# Side-chain changes in a minibinder against an AraC-type domain

## The starting interface

The starting design was a helical minibinder of 93 residues, set against the strands and loops of an AraC-type arabinose-binding/dimerisation domain-containing protein from Loigolactobacillus.

Target sequence: MKILLANDRLDTQAEPLLKEKKQVITHLHLAGQTVIPMQKSAMTVTVVPVHGRVVFATANDKTEIYPGKVVVMLPNEAHRLEALEDSDVIMIHYKLAE

Starting binder sequence: SSSYFKKYRNDPGYKLALSLYKKLYKELKKAYENGDKKKFKKILRKYKKIFKKNAKKLGRFYPSIYLLVGTVDDDDVDPDALIENLSNFLKQQ

Folding the sequences together gives this model.
Amino acid sequence: MKILLANDRLDTQAEPLLKEKKQVITHLHLAGQTVIPMQKSAMTVTVVPVHGRVVFATANDKTEIYPGKVVVMLPNEAHRLEALEDSDVIMIHYKLAE
Amino acid sequence: SSSYFKKYRNDPGYKLALSLYKKLYKELKKAYENGDKKKFKKILRKYKKIFKKNAKKLGRFYPSIYLLVGTVDDDDVDPDALIENLSNFLKQQ
Repeated sequence: MKILLANDRLDTQAEPLLKEKKQVITHLHLAGQTVIPMQKSAMTVTVVPVHGRVVFATANDKTEIYPGKVVVMLPNEAHRLEALEDSDVIMIHYKLAE
Repeated sequence: SSSYFKKYRNDPGYKLALSLYKKLYKELKKAYENGDKKKFKKILRKYKKIFKKNAKKLGRFYPSIYLLVGTVDDDDVDPDALIENLSNFLKQQ
């Protein structure tokens, strides 16, 4: 069992929680109005909001995410994030077994 | 997206981010075009350290940098994918 703890006093806006070849877990602490411009990953990406509210957009869709509303992106799906207020997000980049 | 970056065009964190992205892209693309995989990895490791050292100065522009390069394994990087991501990022500026 590995226990990972997001820093609630993070003085930057990103920190690693886990870095392995098949799985990377990142805590983003986004100040309100921060935009992460459109980008993509070769991995599957799960985005778990834990505080605040974030606009999550793909090429074709746009939604707001907040605690309890999770999005999953397939490999190479381009995505953009915009924090509507101070927000904390766990991003999980991982490879699915084939 | 362009209005967000225009708003911050004079922000020191934005200027630093853009400068470092352009330098990273130029150095990686040269190594990529030369087929020099070892140099490509060395450049990536170099800039990961530079970004981390400057995380506070980069401010709100650090998370996007971290997601583009910090989540990438130095020894298992796909050069085509990284070059494409950096090029697309710069086009949005």

Nothing was tested in the laboratory; all structures and binding effects were computed.

The binder's fourth helix formed the centre of the interface, with Pro63, Tyr66 and Leu67 covering a largely nonpolar target surface that included Ala14, Leu28, Leu30, Ile36 and Met91. Its first helix lay against target Thr34, Val35 and Pro37, its third reached target Asp11 and Thr12, and its fifth followed the target loop from Pro37 to Lys40.

Each design was made from the best one so far, called the reference, and its changes were carried forward only if predicted binding improved.

## The flanks near target Arg80, Pro37 and Lys40

The first design combined S1D and A81V. Binder Ser1 had only grazed target Arg80, and Ala81, in the fifth helix, had no stable contact. The changes were predicted to help binding, and this design became the reference. Asp1 formed a salt bridge with target Arg80 and touched Pro37, while Val81 rested against target Lys40. Either charge pairing or the added nonpolar surface could explain the gain.

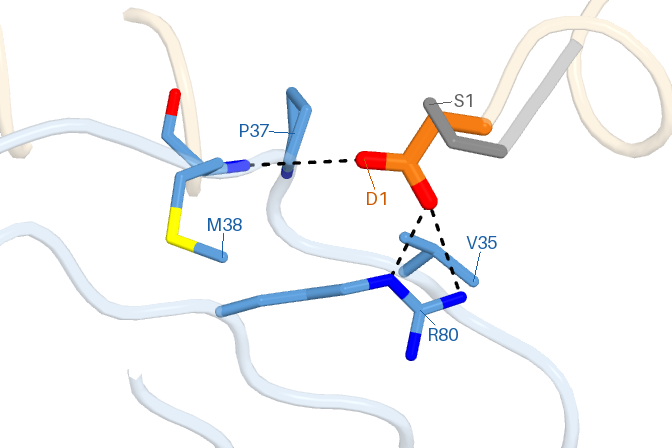
S1D, with the old side chain gray, the new one orange, and target Val35, Pro37, Met38 and Arg80 blue. These views use one predicted model apiece and draw its polar contacts as dashes; the description keeps to bonds found in a majority of the models.

K41R changed a third-helix residue away from the target, and S64T a fourth-helix serine lying against target Ile36 and Pro37. Modelled binding by this variant resembled that of the reference, which was retained. Thr64 kept only the Pro37 contact, and binder Leu68 parted from target Gln39. The extra methyl group appeared to be tolerated without offering an advantage.

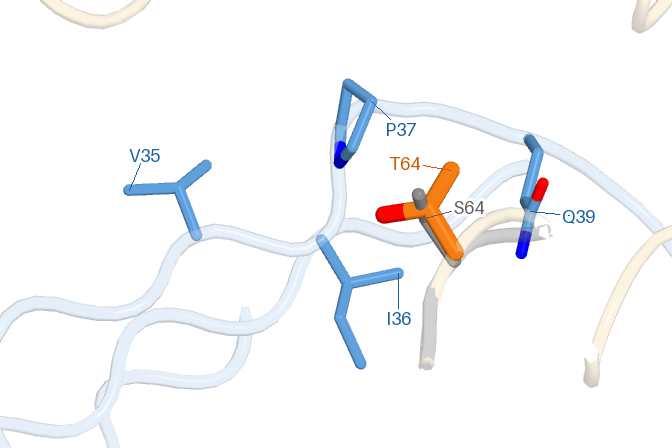
S64T beside target Val35, Ile36, Pro37 and Gln39.

R60K altered a loop arginine that hydrogen-bonded to the backbone of target Gly32 and touched Thr34, while E84H replaced the fifth-helix glutamate paired with target Lys40. According to the model, the pair likely diminished binding. Lys60 merely brushed the target, and His84 met Lys40 without a salt bridge. The shorter reach of lysine and the loss of negative charge were both plausible causes.

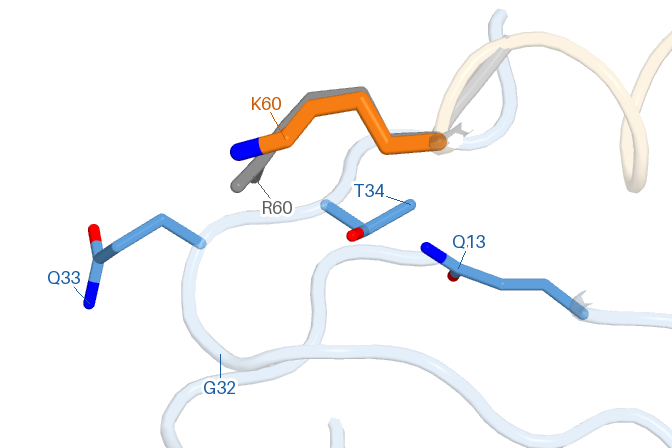
R60K near target Gln13, Gly32, Gln33 and Thr34.

F5L and G59A changed a first-helix ring resting on target Pro37 and a loop glycine that skimmed target Gln13. These changes were predicted to hurt binding severely. Leu5 only grazed target Val35, and Ala59 made no lasting contact. Binder Tyr4 traded its backbone hydrogen bond from target Val35 to Met38, suggesting that the phenylalanine had helped keep the first helix in register.

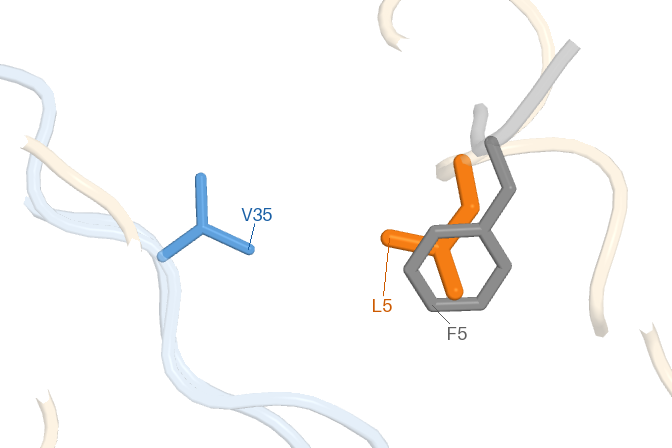
F5L near target Val35, with the old binder laid onto the new pose.

D1L removed the aspartate paired with target Arg80, and T71F enlarged a fourth-helix threonine touching target Val24 and His93. Predicted binding by the variant trailed that of the reference. Leu1 scarcely reached Arg80, while Phe71 kept the threonine's partners. The lost salt bridge was a likely cost, although contacts with target Ile36 and Gln39 also disappeared, perhaps because the ring nudged the helix.

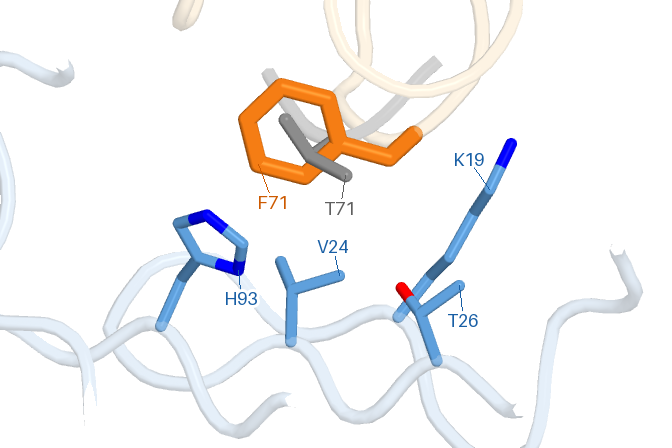
T71F among target Lys19, Val24, Thr26 and His93.

## The target loop around Gln39

L68N made a fourth-helix contact with target Gln39 polar, and V81W enlarged the valine lying against target Lys40. The model indicated that the pair likely weakened binding greatly. It could not place the binder reliably, so the new contacts were unknown. Lost nonpolar packing at position 68 or crowding by tryptophan could have been responsible.

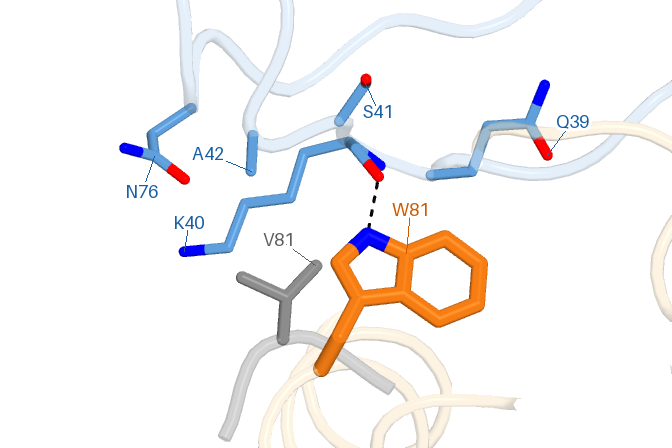
V81W with target Gln39, Lys40, Ser41, Ala42 and Asn76.

N34K, at a second-helix site with no target contact, was combined with L68I at the leucine touching target Gln39. The changes helped predicted binding, and both entered the reference. Ile68 still met Gln39, Lys34 stayed off the interface, and binder Asp76 regained a salt bridge to target Lys95 seen in the starting design. Isoleucine may have fitted better, but the contacts did not show which change mattered.

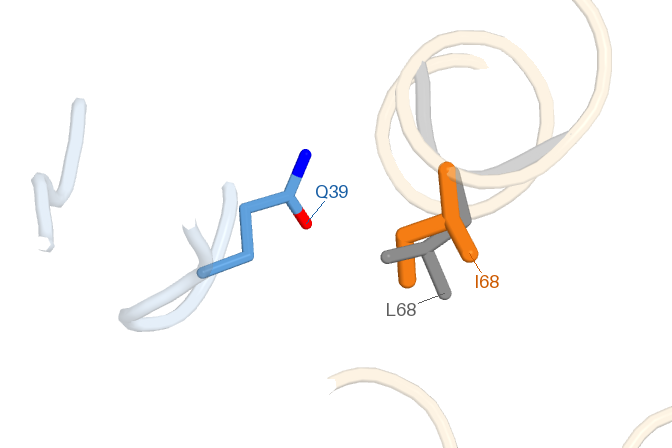
L68I beside target Gln39.

F5D and N85D replaced the ring on target Pro37 and a fifth-helix asparagine that touched target Gln39 and hydrogen-bonded to the Lys40 backbone. Computed binding fell far behind that of the reference, and no dependable pose emerged. Aspartate was probably unsuited to both sites, since it offers little nonpolar surface to proline and cannot donate a hydrogen bond as an amide does.

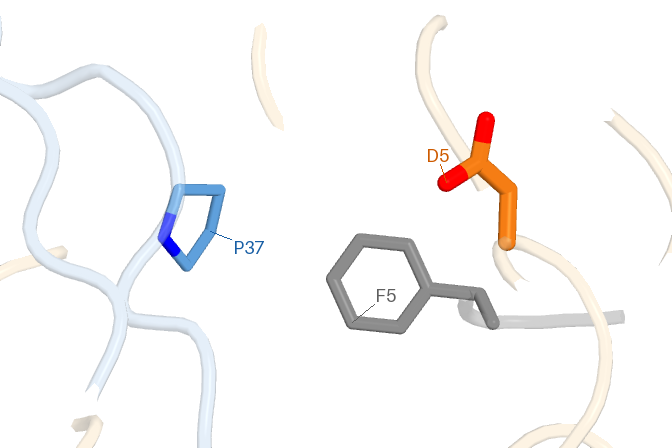
F5D near target Pro37, with the variant laid onto the earlier pose.

## The strand around target Val35 and Ile36

Y4F removed the hydroxyl from a tyrosine that lay on target Thr34 and Val35 and hydrogen-bonded to the latter's backbone. Alongside it, D76S removed the loop charge facing target Lys95. By the model's account, the pair likely reduced binding sharply. Phe4 preserved the packing without the hydrogen bond, and Ser76 hardly reached Lys95. Packing alone apparently could not make up for the lost polar interactions.

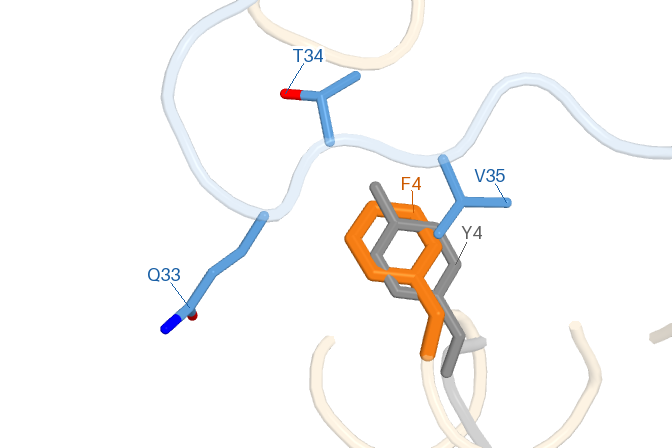
Y4F beside target Gln33, Thr34 and Val35.

D1S reverted the partner of target Arg80 to serine, while S64D put a charge on the residue touching target Ile36. The changes were predicted to hurt binding badly, and the binder's placement became uncertain. Because the starting design had accommodated Ser1, the likelier cause was the cost of burying a carboxylate against a nonpolar surface.

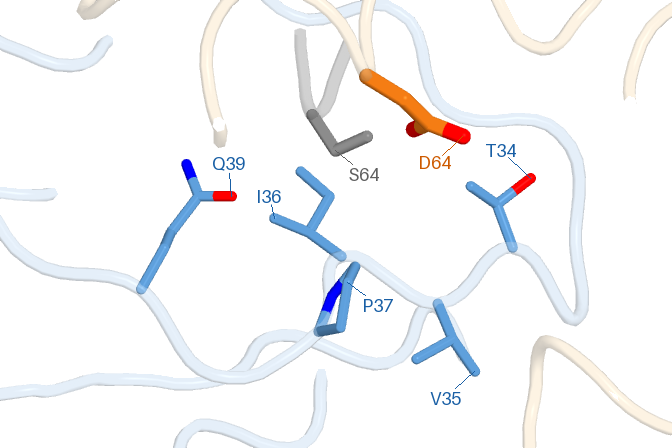
S64D with target Thr34 to Pro37 and Gln39, with the variant laid onto the earlier pose.

P63N replaced the proline nestled against target Gln13, Leu30 and Ile36, and D73T replaced a loop aspartate paired with target Lys21. Modelled binding by this variant fell short of the reference. Asn63 kept the Leu30 and Ile36 contacts and hydrogen-bonded to the backbone of target His29, whereas Thr73 only skimmed target Glu20 and Val24. The new bond apparently did not offset losing the rigid nonpolar ring, the salt bridge, or both.

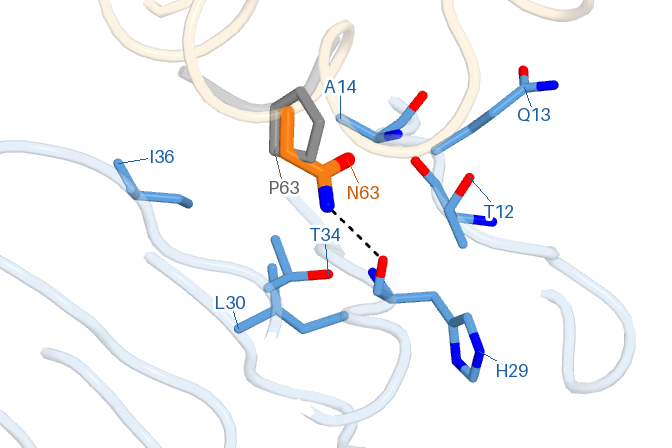
P63N among target residues including Gln13, His29, Leu30 and Ile36.

## The surface around target Ala14

Y62R changed a fourth-helix tyrosine lying on target Ala14, and E84D shortened the glutamate paired with target Lys40. The calculation suggested that these changes likely diminished binding greatly. No reliable pose was found. Arginine may have covered the small nonpolar alanine poorly, and aspartate may have been too short to reach the lysine.

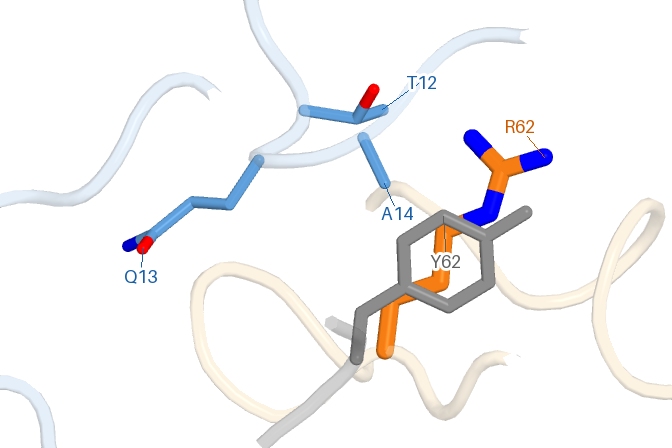
Y62R near target Thr12, Gln13 and Ala14, with the variant laid onto the earlier pose.

Y62Q again replaced the ring on target Ala14, this time with Q92L at a fifth-helix glutamine that lightly touched target Pro37 and Met38. The changes hurt predicted binding severely. The binder adopted a different pose, with Gln62 just reaching target Gln13 and Leu92 lying against target Met38, Gln39, Lys40 and Ala78. Removing one nonpolar contact while creating another may have drawn it into a poorer arrangement.

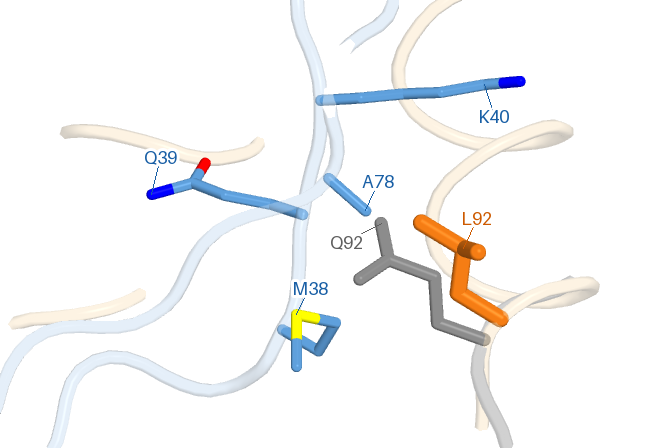
Q92L with target Met38, Gln39, Lys40 and Ala78, with the old binder laid onto the new pose.

Y66W enlarged the tyrosine covering target Ala14, Pro16 and Thr26, and T71H enlarged the threonine on target Val24 and His93. Expected binding by the variant lagged far behind that of the reference. The model settled on no trustworthy pose, possibly because the fourth helix lay too close to the target strands to accept both larger side chains.

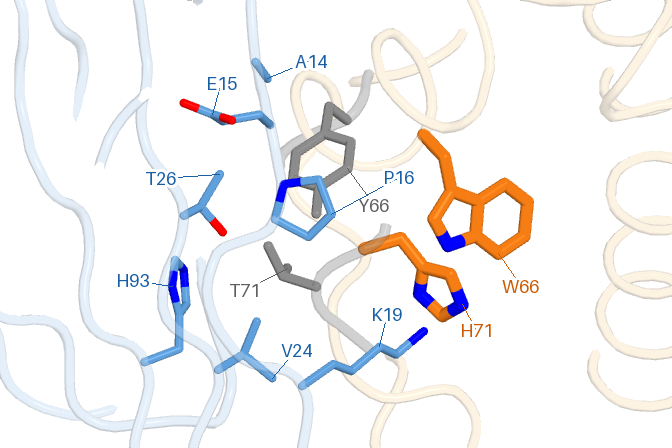
Y66W and T71H with target residues including Ala14, Pro16, Val24, Thr26 and His93.

## The rim of the interface

Y4Q replaced the tyrosine bonded to target Val35, again together with D76S at the partner of target Lys95. According to the model, the pair likely weakened binding. Gln4 touched Val35 without the hydrogen bond, and Ser76 only brushed target Lys21 and Lys95. The loss was smaller than with Y4F in the same background, so a ring lacking its hydroxyl seemed less suitable here than a flexible polar side chain.

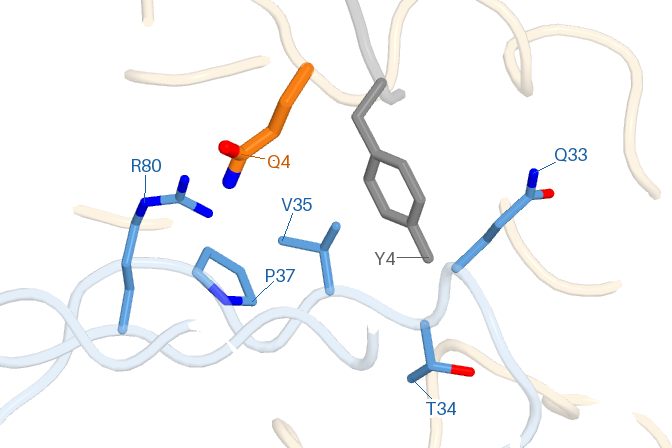
Y4Q beside target Gln33, Thr34, Val35, Pro37 and Arg80.

A55N changed a third-helix alanine against target Thr12, and F89W a fifth-helix phenylalanine against target Pro37. The changes were predicted to hurt binding greatly. Neither new residue held a stable contact, and binder Tyr4 lost its hydrogen bond to target Val35. One or both larger side chains probably failed to fit and disturbed the wider interface.

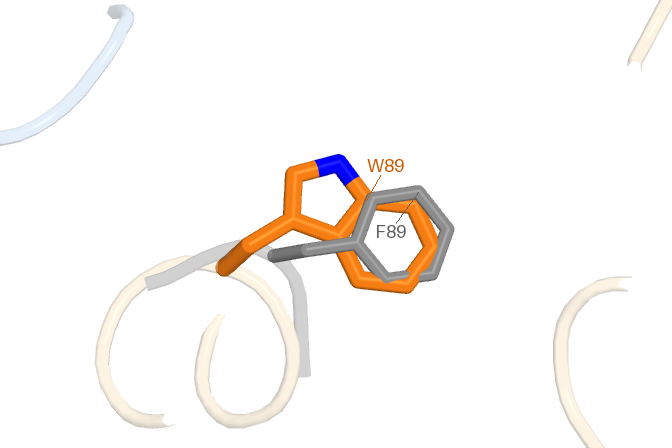
F89W, with the old binder laid onto the new pose and no target residue close enough to draw.

N85Y replaced the asparagine bonded to the backbone of target Lys40, and Q92V the glutamine skimming target Pro37 and Met38. Computed binding by this variant trailed the reference by a wide margin. In an altered pose, Tyr85 hydrogen-bonded to target Gln39, and Val92 lay against target Met38, Gln39 and Lys40. The lost backbone bond may have mattered, and, as with Q92L, a nonpolar residue at position 92 may have encouraged the shift.

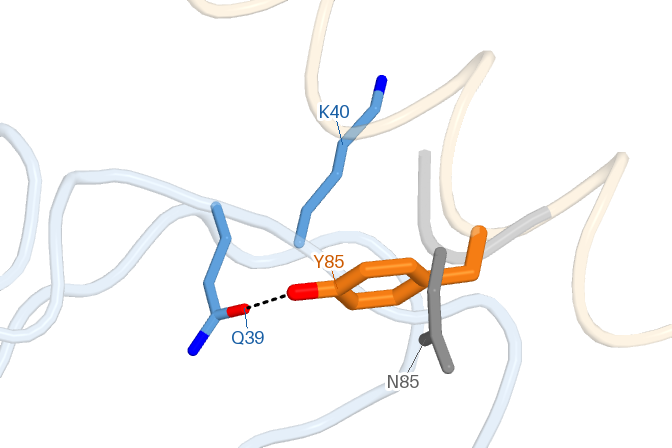
N85Y near target Gln39 and Lys40, with the old binder laid onto the new pose.

F51I, in the third helix, and D74P, in the loop after the fourth, changed residues with no stable target contact. The model indicated that the pair likely enhanced binding, and both were carried forward. Neither new residue engaged the target, but binder Asp78 and Val81 now reached target Ala42, while interactions with target Gly32, His93 and Lys21 were lost. These contacts did not clearly explain the gain; a stiffer loop or a repacked binder core might have contributed.

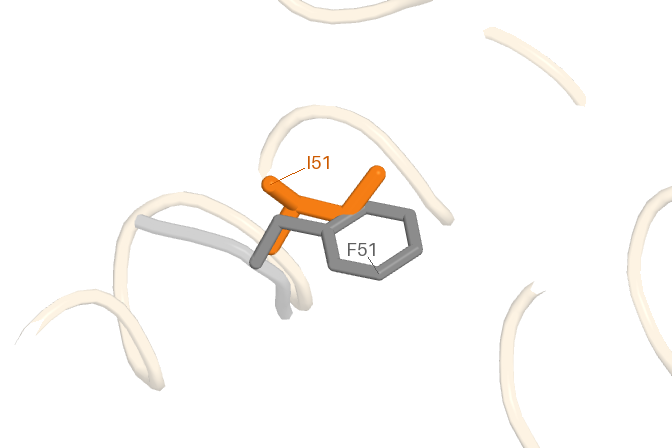
F51I, with no target residue close enough to draw.

K56R replaced the third-helix lysine paired with target Asp11, and Y62W the tyrosine lying on target Thr12 and Ala14. The changes were predicted to hurt binding severely. Arg56 kept the salt bridge without the close packing, Trp62 touched Ala14 and hydrogen-bonded to its backbone, and binder Ala55 left target Thr12. Extra bulk may have lifted this edge, although the contacts explained so large a loss only in part.

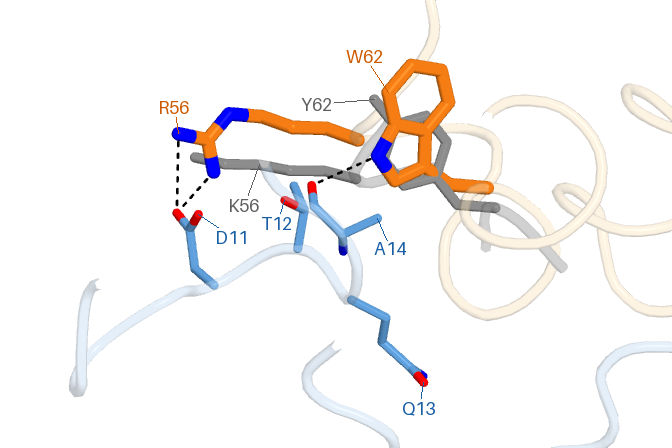
Y62W and K56R with target Asp11, Thr12, Gln13 and Ala14.

## The whole interface

The best design carried S1D, N34K, F51I, L68I, D74P and A81V. Its predicted binding was far better than that of the starting design, and its interface was modelled with confidence.

Final binder sequence: DSSYFKKYRNDPGYKLALSLYKKLYKELKKAYEKGDKKKFKKILRKYKKIIKKNAKKLGRFYPSIYLIVGTVDPDDVDPDVLIENLSNFLKQQ

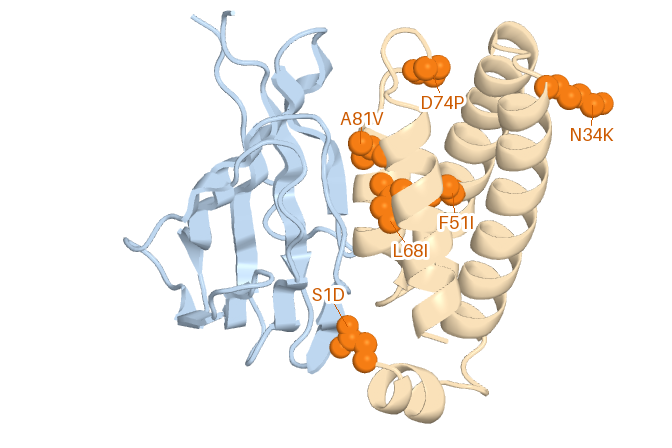
The final complex, with the target pale blue, the binder pale orange and side chains that differ from the start as orange spheres.

Because changes came in pairs, preferences at single positions remained inferences. The predictions favored a closely fitted central helix, with Pro63 and the unvaried Leu67 on the nonpolar patch around target Ile36, tyrosines at binder positions 62 and 66 over target Ala14, small uncharged residues at 64 and 71, and isoleucine at 68. Binder Phe5 and Phe89 enclosed target Pro37, and the small Ala55 met target Thr12.

Around this centre, they favored acidic residues at binder positions 1, 76 and 84 facing target Arg80, Lys95 and Lys40, and lysine at 56 facing target Asp11. Binder Tyr4 and Asn85 supplied hydrogen bonds to the target backbone, and Val81 added compact packing against the loop bearing target Lys40.

Designs fared worse in the model when they removed these polar links, put charged or polar groups at nonpolar contacts, introduced larger rings, or made binder position 92 hydrophobic. Overall, the predictions favored keeping the central fit, matching charges at the rim, and making modest changes in shape at and behind the interface.